Researcher: A tyrosine on a strand of the target, an adhesin from Capnocytophaga, meets both CDR1 and CDR3 of a nanobody.

The target sequence is: MTSSIITNRIKVNIASGSNAQSDYVTLEKGRCIGVYYLPITSYEPENAVEISLRDPQGNVIIEPVDYRDYKHKGGGYVQGMKQVNFECNNNKFQVSILSDTALTSDLKGELVLLIQRDCLCDNNPQ

The starting nanobody is: QVQLVESGGGVVQPGRSLRLSCAASGFTLDNGIMGWYRQAPGKQRELVASIDVNMGRINYADSVKGRFTISRDNSKNTMYLQMNSLKPEDTAVYYCATHYNDYDSFNGEQHWGQGTQVTVSS

Folding the sequences together gives this model.
Amino acid sequence: MTSSIITNRIKVNIASGSNAQSDYVTLEKGRCIGVYYLPITSYEPENAVEISLRDPQGNVIIEPVDYRDYKHKGGGYVQGMKQVNFECNNNKFQVSILSDTALTSDLKGELVLLIQRDCLCDNNPQ
Amino acid sequence: QVQLVESGGGVVQPGRSLRLSCAASGFTLDNGIMGWYRQAPGKQRELVASIDVNMGRINYADSVKGRFTISRDNSKNTMYLQMNSLKPEDTAVYYCATHYNDYDSFNGEQHWGQGTQVTVSS
Repeated sequence: MTSSIITNRIKVNIASGSNAQSDYVTLEKGRCIGVYYLPITSYEPENAVEISLRDPQGNVIIEPVDYRDYKHKGGGYVQGMKQVNFECNNNKFQVSILSDTALTSDLKGELVLLIQRDCLCDNNPQ
Repeated sequence: QVQLVESGGGVVQPGRSLRLSCAASGFTLDNGIMGWYRQAPGKQRELVASIDVNMGRINYADSVKGRFTISRDNSKNTMYLQMNSLKPEDTAVYYCATHYNDYDSFNGEQHWGQGTQVTVSS
């Protein structure tokens, strides 16, 4: 049986001179199995820029780790993603992005989350 | 209605202390990431200190470690920067900011205060 797979996207937008972003995002019901960073700007910080995710209860579900761990590693679309495994329930999750220094240019991109839906799931992604 | 107001800046001699305050209104400083930044004339804005409230993590710029302390008081909806052992190179306009966005509300924009001047000179 084949599960329906959808993507949810979290906008990354940290201006030059800033160092942080914290957002709530509603993740669609299913199981998140992968995440990767898709850059929009060519700026690649050389300092530590850590990304973490908290569930609606405030529990850390992705520990803070440098954004380079989120870069797609090749070898197949799913296989090259950062591997994760957590349930989503149409509730707000909190993404936090924290640089240890102020950024010297705008950092823009998207975190793309791959969500595997149950066989009863609606195939119309939001 | 969403507002951050810094206060506590001034002119002091090297080696002295100042305490900056950042009062928030229209939202609460109980979630997300917030911090203090500074900009000297002709230089890029730099991070001084930040708090990730949910992770309980505090970061300091290397240049201020051991001298500056960031804190907050939830009952007053206010963030502070205690600046000890001030040096001439600490001279700058200091800003507070919150980096909290919510897709479902106007509070989704990052917010900056207007700044407060700190001048350290003999």

Modeller: That tyrosine is the target's Y24. Every structure and binding effect we discuss is a computed prediction, and none is measured.

Researcher: The first round is H99S, in CDR3. Binder H99 hydrogen-bonds to target S18, rests against A20 and pairs backbones with S22. Does the swap strengthen predicted binding?

Modeller: No, predicted binding weakens sharply, so the start remains the incumbent, our best design so far. The variant cannot be placed reliably on the target. Serine may be too small to fill the ring's space.

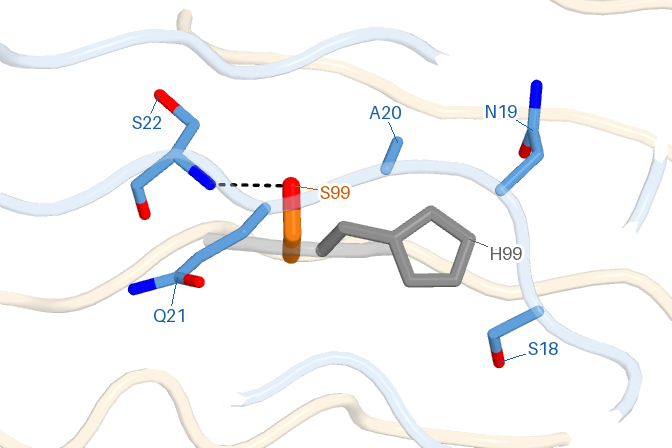
H99S is shown with the old side chain gray, the new one orange and target S18 through S22 blue. Only one of the repeated predictions is pictured each time, with dashes for its possible hydrogen bonds; a bond that most other predictions lack is treated as absent in the text.

Researcher: Next door, binder Y100 lies against target Y24. Would Y100R make modelled binding worse or better?

Modeller: Neither, and the incumbent stays. Arginine finds no lasting contact, and binder H99 loses its hydrogen bond to target S18. Apparently neither that bond nor an aromatic ring at 100 is essential.

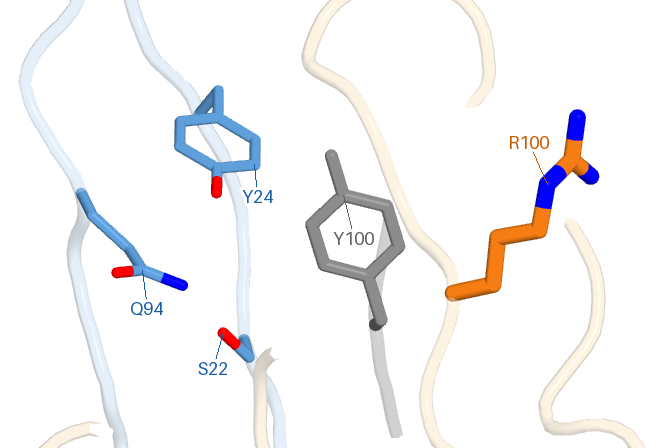
Y100R is shown with target S22, Y24 and Q94.

Researcher: In CDR2, M55 sits against target R54, V60 and P64. Tell me whether M55V is expected to improve or spoil binding.

Modeller: It is expected to spoil it badly, and no dependable binding position emerges. Short, branched valine probably cannot reach across the patch that flexible methionine covers.

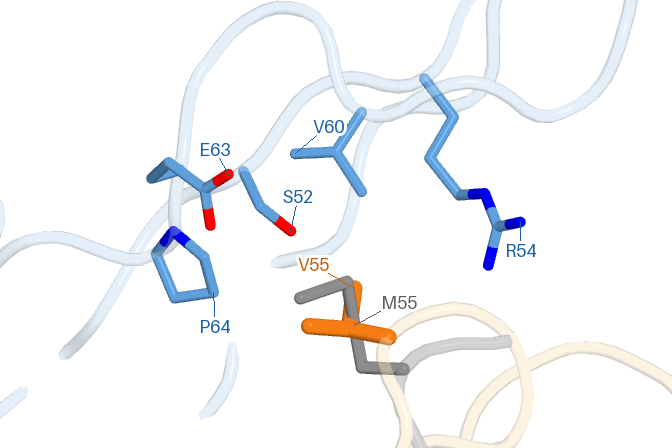
M55V is shown with target R54, V60 and P64.

Researcher: Y103 in CDR3 leans on target Y24 and V25. True or false: Y103Q weakens predicted binding.

Modeller: False, it is predicted to bind more strongly and becomes the incumbent. Glutamine contacts target K11, D23 and V25, hydrogen-bonds to D23 and the K11 backbone, and pairs backbones with Y24. Binder N101 and D104 gain hydrogen bonds to target D23 and T26, respectively. A less bulky neutral residue may let the loop settle along the strand.

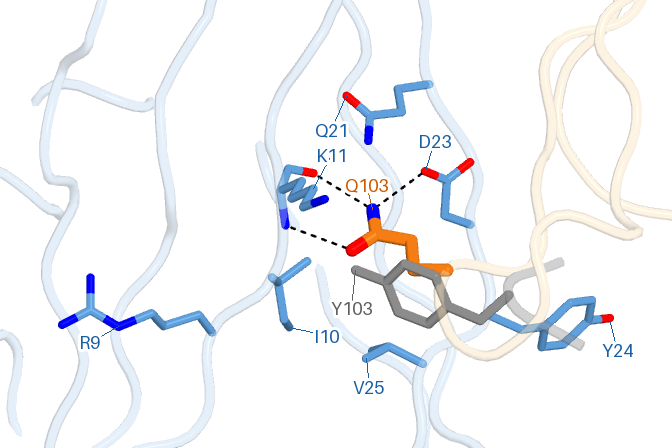
Y103Q is shown with target K11, D23, Y24 and V25.

Researcher: Binder N101 now makes backbone hydrogen bonds to target S22, D23 and Y24, and nestles against D23. Does N101L bring stronger modelled binding than the incumbent's?

Modeller: No, modelled binding is much weaker. Of those contacts, only the backbone pairing with target Y24 survives. Leucine probably suits the charged target D23 poorly and disturbs the loop's alignment.

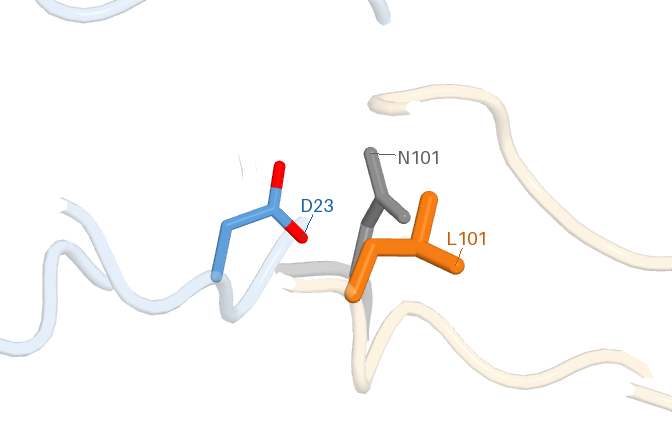
N101L is shown with target D23.

Researcher: F106, further along CDR3, has no persistent contact with the target. Would F106E be worse or better?

Modeller: Better, by prediction, and it is carried forward. Glutamate makes no lasting contact either, and binder H99 loses its hydrogen bond to target S18, so the contacts do not explain the gain.

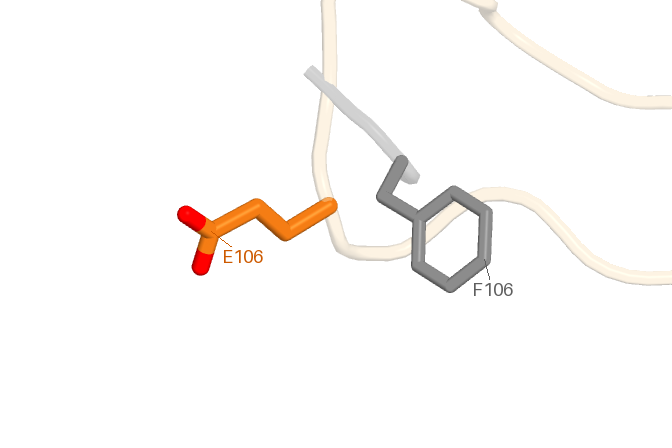
F106E is shown with no target residue close enough to draw.

Researcher: In this incumbent, binder H99 touches target A20 and Q21 and hydrogen-bonds to the A20 backbone. Does H99I tend to improve or spoil binding?

Modeller: It spoils predicted binding severely, leaving no trustworthy pose. With both serine and isoleucine falling short, the position seems to need histidine's combination of flat shape and hydrogen bonding.

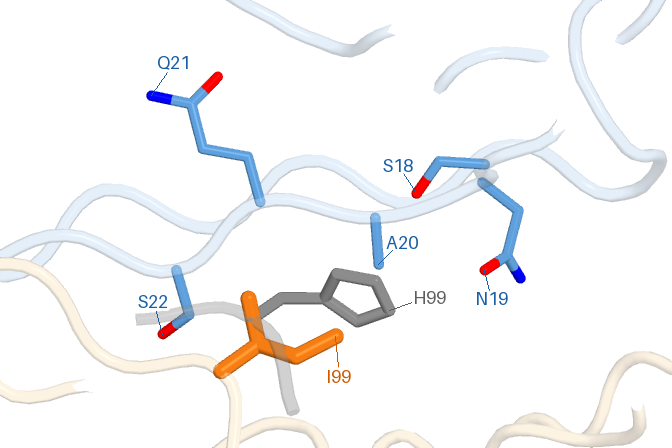
H99I is shown with target S18 through S22.

Researcher: D104 in CDR3 contacts target V25, hydrogen-bonds to T26 and forms a salt bridge with K92. True or false: D104Y makes a weaker binder.

Modeller: True, computed binding is weaker. Tyrosine only grazes target K92. Binder Y100 and N101 lose contacts with target Y24, and binder D102 loses its own bridge to K92, though binder R57 gains contact with target P64. Trading a small acid for a large ring likely dislodges this part of the loop.

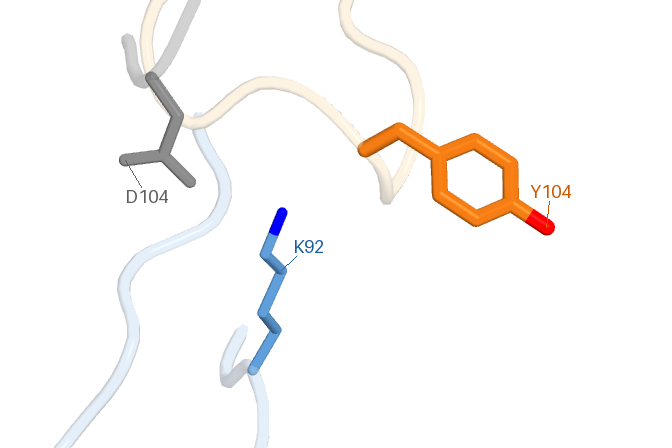
D104Y is shown with target K92, the old binder laid onto the new pose.

Researcher: Binder Q103 touches target K11 and D23 through V25. Does Q103D give stronger binding than the incumbent?

Modeller: No, predicted binding falls steeply. Aspartate merely brushes target Y24 and K92. Binder N101 loses backbone bonds to target D23 and Y24, and binder D102 loses its salt bridge, while binder G108 picks up a bond to D23. Repulsion from target D23 and the neighbouring binder acids is a plausible cause.

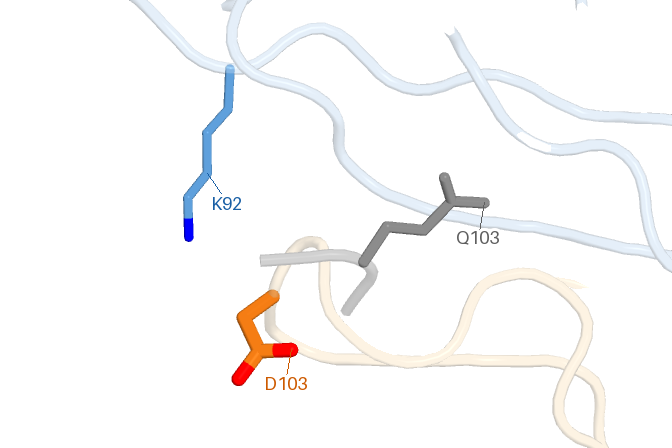
Q103D is shown with target K92, the old binder laid onto the new pose.

Researcher: Take that same glutamine, with its hydrogen bonds to target K11, D23 and Y24. Would Q103P bind worse or better?

Modeller: Neither, as modelled, so glutamine stays. Proline and binder D102 both settle against target Y24, while binder N101 and D104 give up some strand contacts. Proline cannot donate hydrogen bonds, which suggests that glutamine's are replaceable, perhaps by this new packing and a stiffer loop.

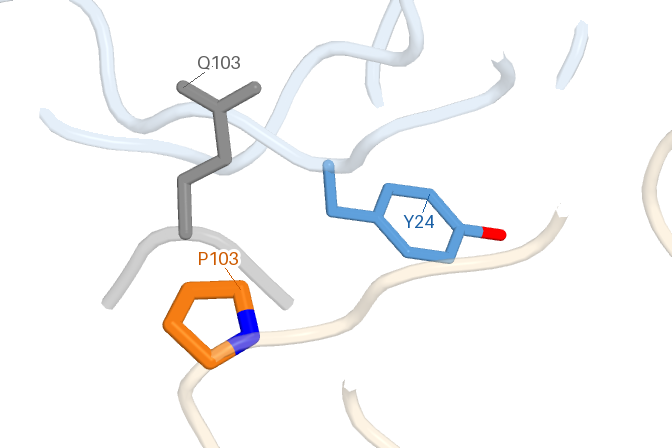
Q103P is shown with target Y24, the old binder laid onto the new pose.

Researcher: In CDR1, I33 fits against target A20, S22 and L98. Tell me whether I33T improves or spoils binding.

Modeller: It spoils predicted binding greatly. Threonine keeps only target A20, and binder N101 no longer rests on target D23. The smaller, more polar side chain probably underfills a largely nonpolar spot.

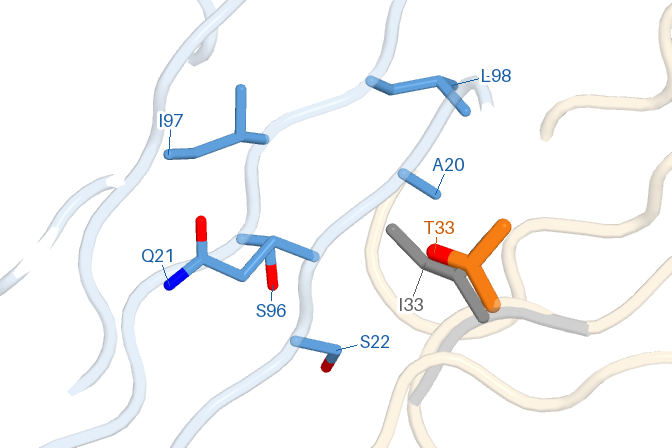
I33T is shown with target A20, S22 and L98.

Researcher: D52 in CDR2 makes only glancing contact with target L98. True or false: D52P weakens binding.

Modeller: True, predicted binding is far weaker, with no reliable placement. So faint a contact cannot explain that. Proline may distort the CDR2 backbone, or the aspartate may support the loop from within.

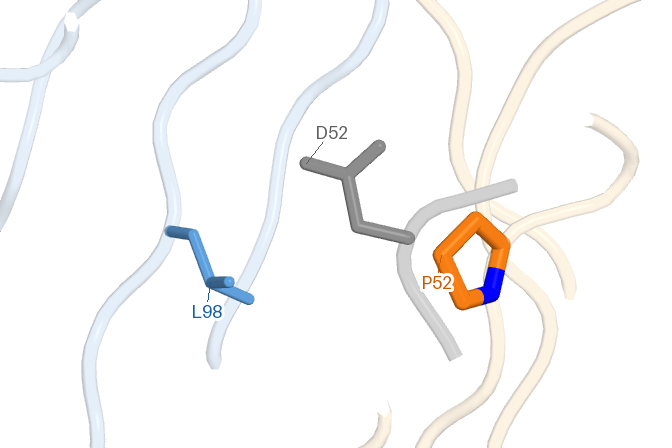
D52P is shown with target L98, the variant laid onto the earlier design's pose.

Researcher: N59, also in CDR2, scarcely reaches target L98. Does N59V bring stronger binding?

Modeller: Yes, stronger binding is predicted, and this becomes the incumbent. Valine sits against target L98 and D100, and binder S50 gains a hydrogen bond to target N19. A compact nonpolar side chain likely matches the leucine better than an amide does.

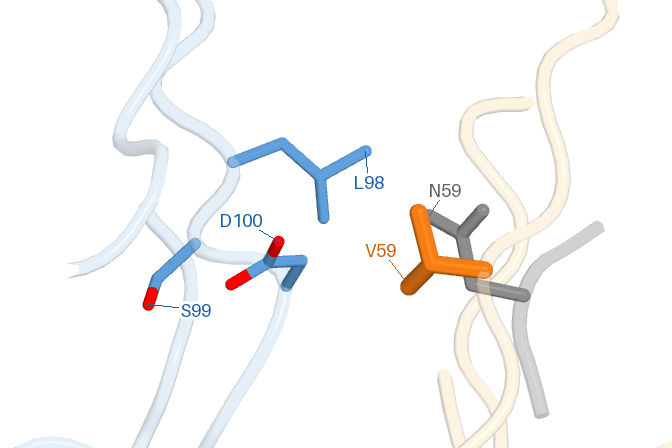
N59V is shown with target L98, S99 and D100.

Researcher: This round is N31D/Y100K. N31 in CDR1 hydrogen-bonds to target Y24 and Q94, and binder Y100 lies against that same Y24. Would the pair bind worse or better?

Modeller: Better, in the prediction, and both swaps join the incumbent. Binder D31 keeps the bond to target Y24 but not Q94, and binder K100 still contacts Y24. The new acid might complement nearby target R54, but the contacts show no clear cause, and neither swap is tested alone.

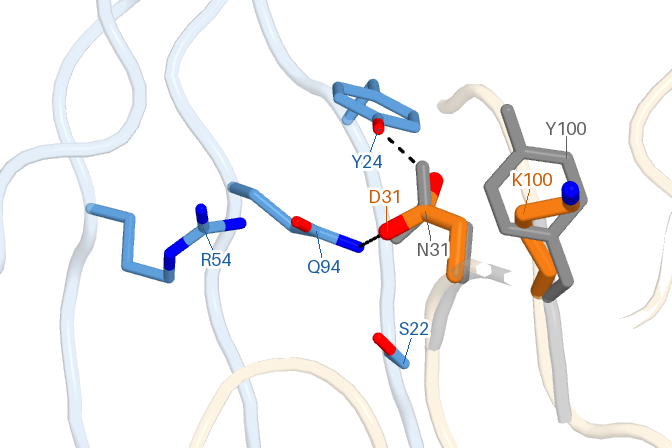
N31D/Y100K is shown with target S22, Y24, R54 and Q94.

Researcher: Given that hydrogen bond from binder D31 to target Y24, is D31P expected to improve or spoil binding?

Modeller: It is expected to spoil it heavily. Proline holds no stable contact, binder R45 loses its packing against target G17, and binder N54 loses a hydrogen bond to target Q94. Removing the tyrosine's polar partner while constraining CDR1 may shift the wider interface.

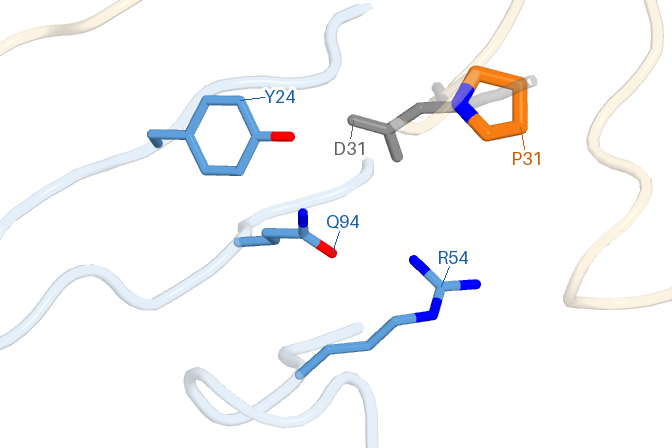
D31P is shown with target Y24, R54 and Q94.

Researcher: S50 in CDR2 hydrogen-bonds to target N19. True or false: S50F makes a weaker binder.

Modeller: True, modelled binding is much weaker. Phenylalanine trades that bond for contact with target L98 and D100, and binder R57 gains a salt bridge to D100. However, binder L47 parts from target T101 and A102, and binder M55 from target V60. The ring probably wedges the neighbouring surfaces apart.

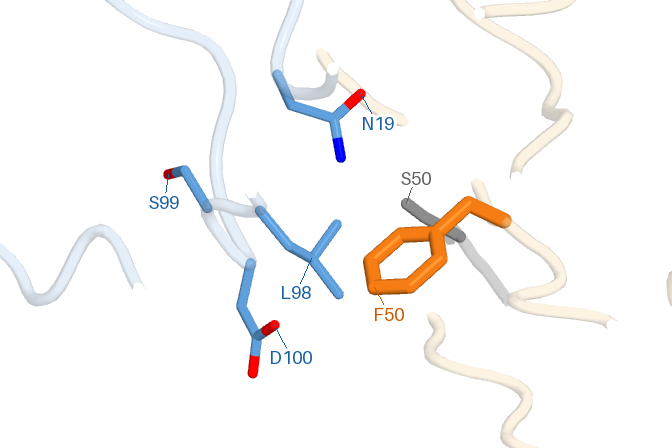
S50F is shown with target N19, L98, S99 and D100.

Researcher: Binder N54, in CDR2, rests on target R54 and hydrogen-bonds to target Q94. Does N54F strengthen binding?

Modeller: No, predicted binding weakens, and the incumbent stands. Phenylalanine still touches target R54 but cannot make the bond to Q94, which likely accounts for the loss.

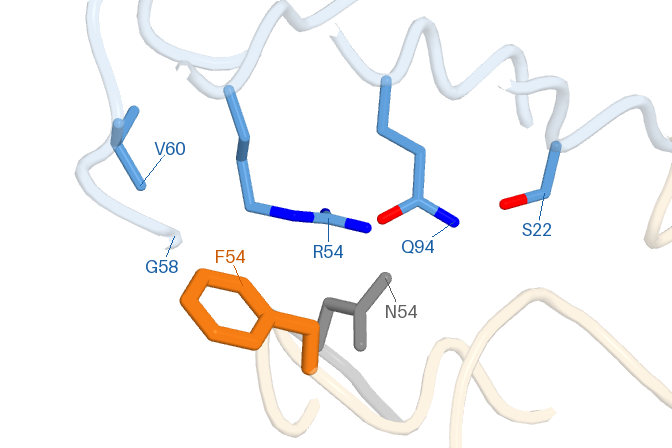
N54F is shown with target R54, V60 and Q94.

Researcher: Which design ranks best overall?

Modeller: The one carrying N31D/N59V/Y100K/Y103Q/F106E. Its predicted binding is far better than the start's, and its interface is modelled with confidence.

Its sequence is: QVQLVESGGGVVQPGRSLRLSCAASGFTLDDGIMGWYRQAPGKQRELVASIDVNMGRIVYADSVKGRFTISRDNSKNTMYLQMNSLKPEDTAVYYCATHKNDQDSENGEQHWGQGTQVTVSS

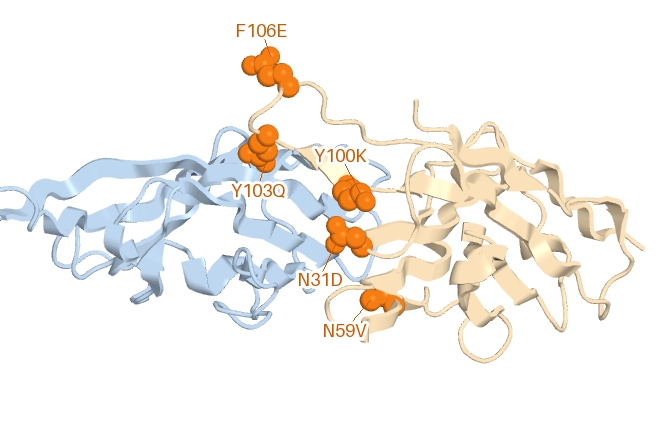
The whole final complex is shown with the target pale blue, the binder pale orange and the side chains that differ from the start as orange spheres.

Researcher: What does this target want from a binder?

Modeller: The predictions favor a CDR3 that pairs its backbone with the target strand around S22 to Y24. On the binder, that means histidine at 99, asparagine at 101, a modestly sized neutral residue such as glutamine or proline at 103, and aspartate at 104 facing target T26 and K92. Binder position 100 is tolerant, and glutamate is preferred to phenylalanine at 106 for reasons that remain unclear.

Elsewhere they favor nonpolar packing, with binder I33 and V59 against target L98, and the long binder M55 reaching target V60 and P64. Small polar residues complete the site: binder D31, S50 and N54 hydrogen-bond to target Y24, N19 and Q94, respectively.

The binder swaps they disfavor are aromatic rings at 50, 54 or 104, proline at 31 or 52, aspartate at 103, smaller side chains at 33, 55 or 99, and aliphatic ones at 99 or 101.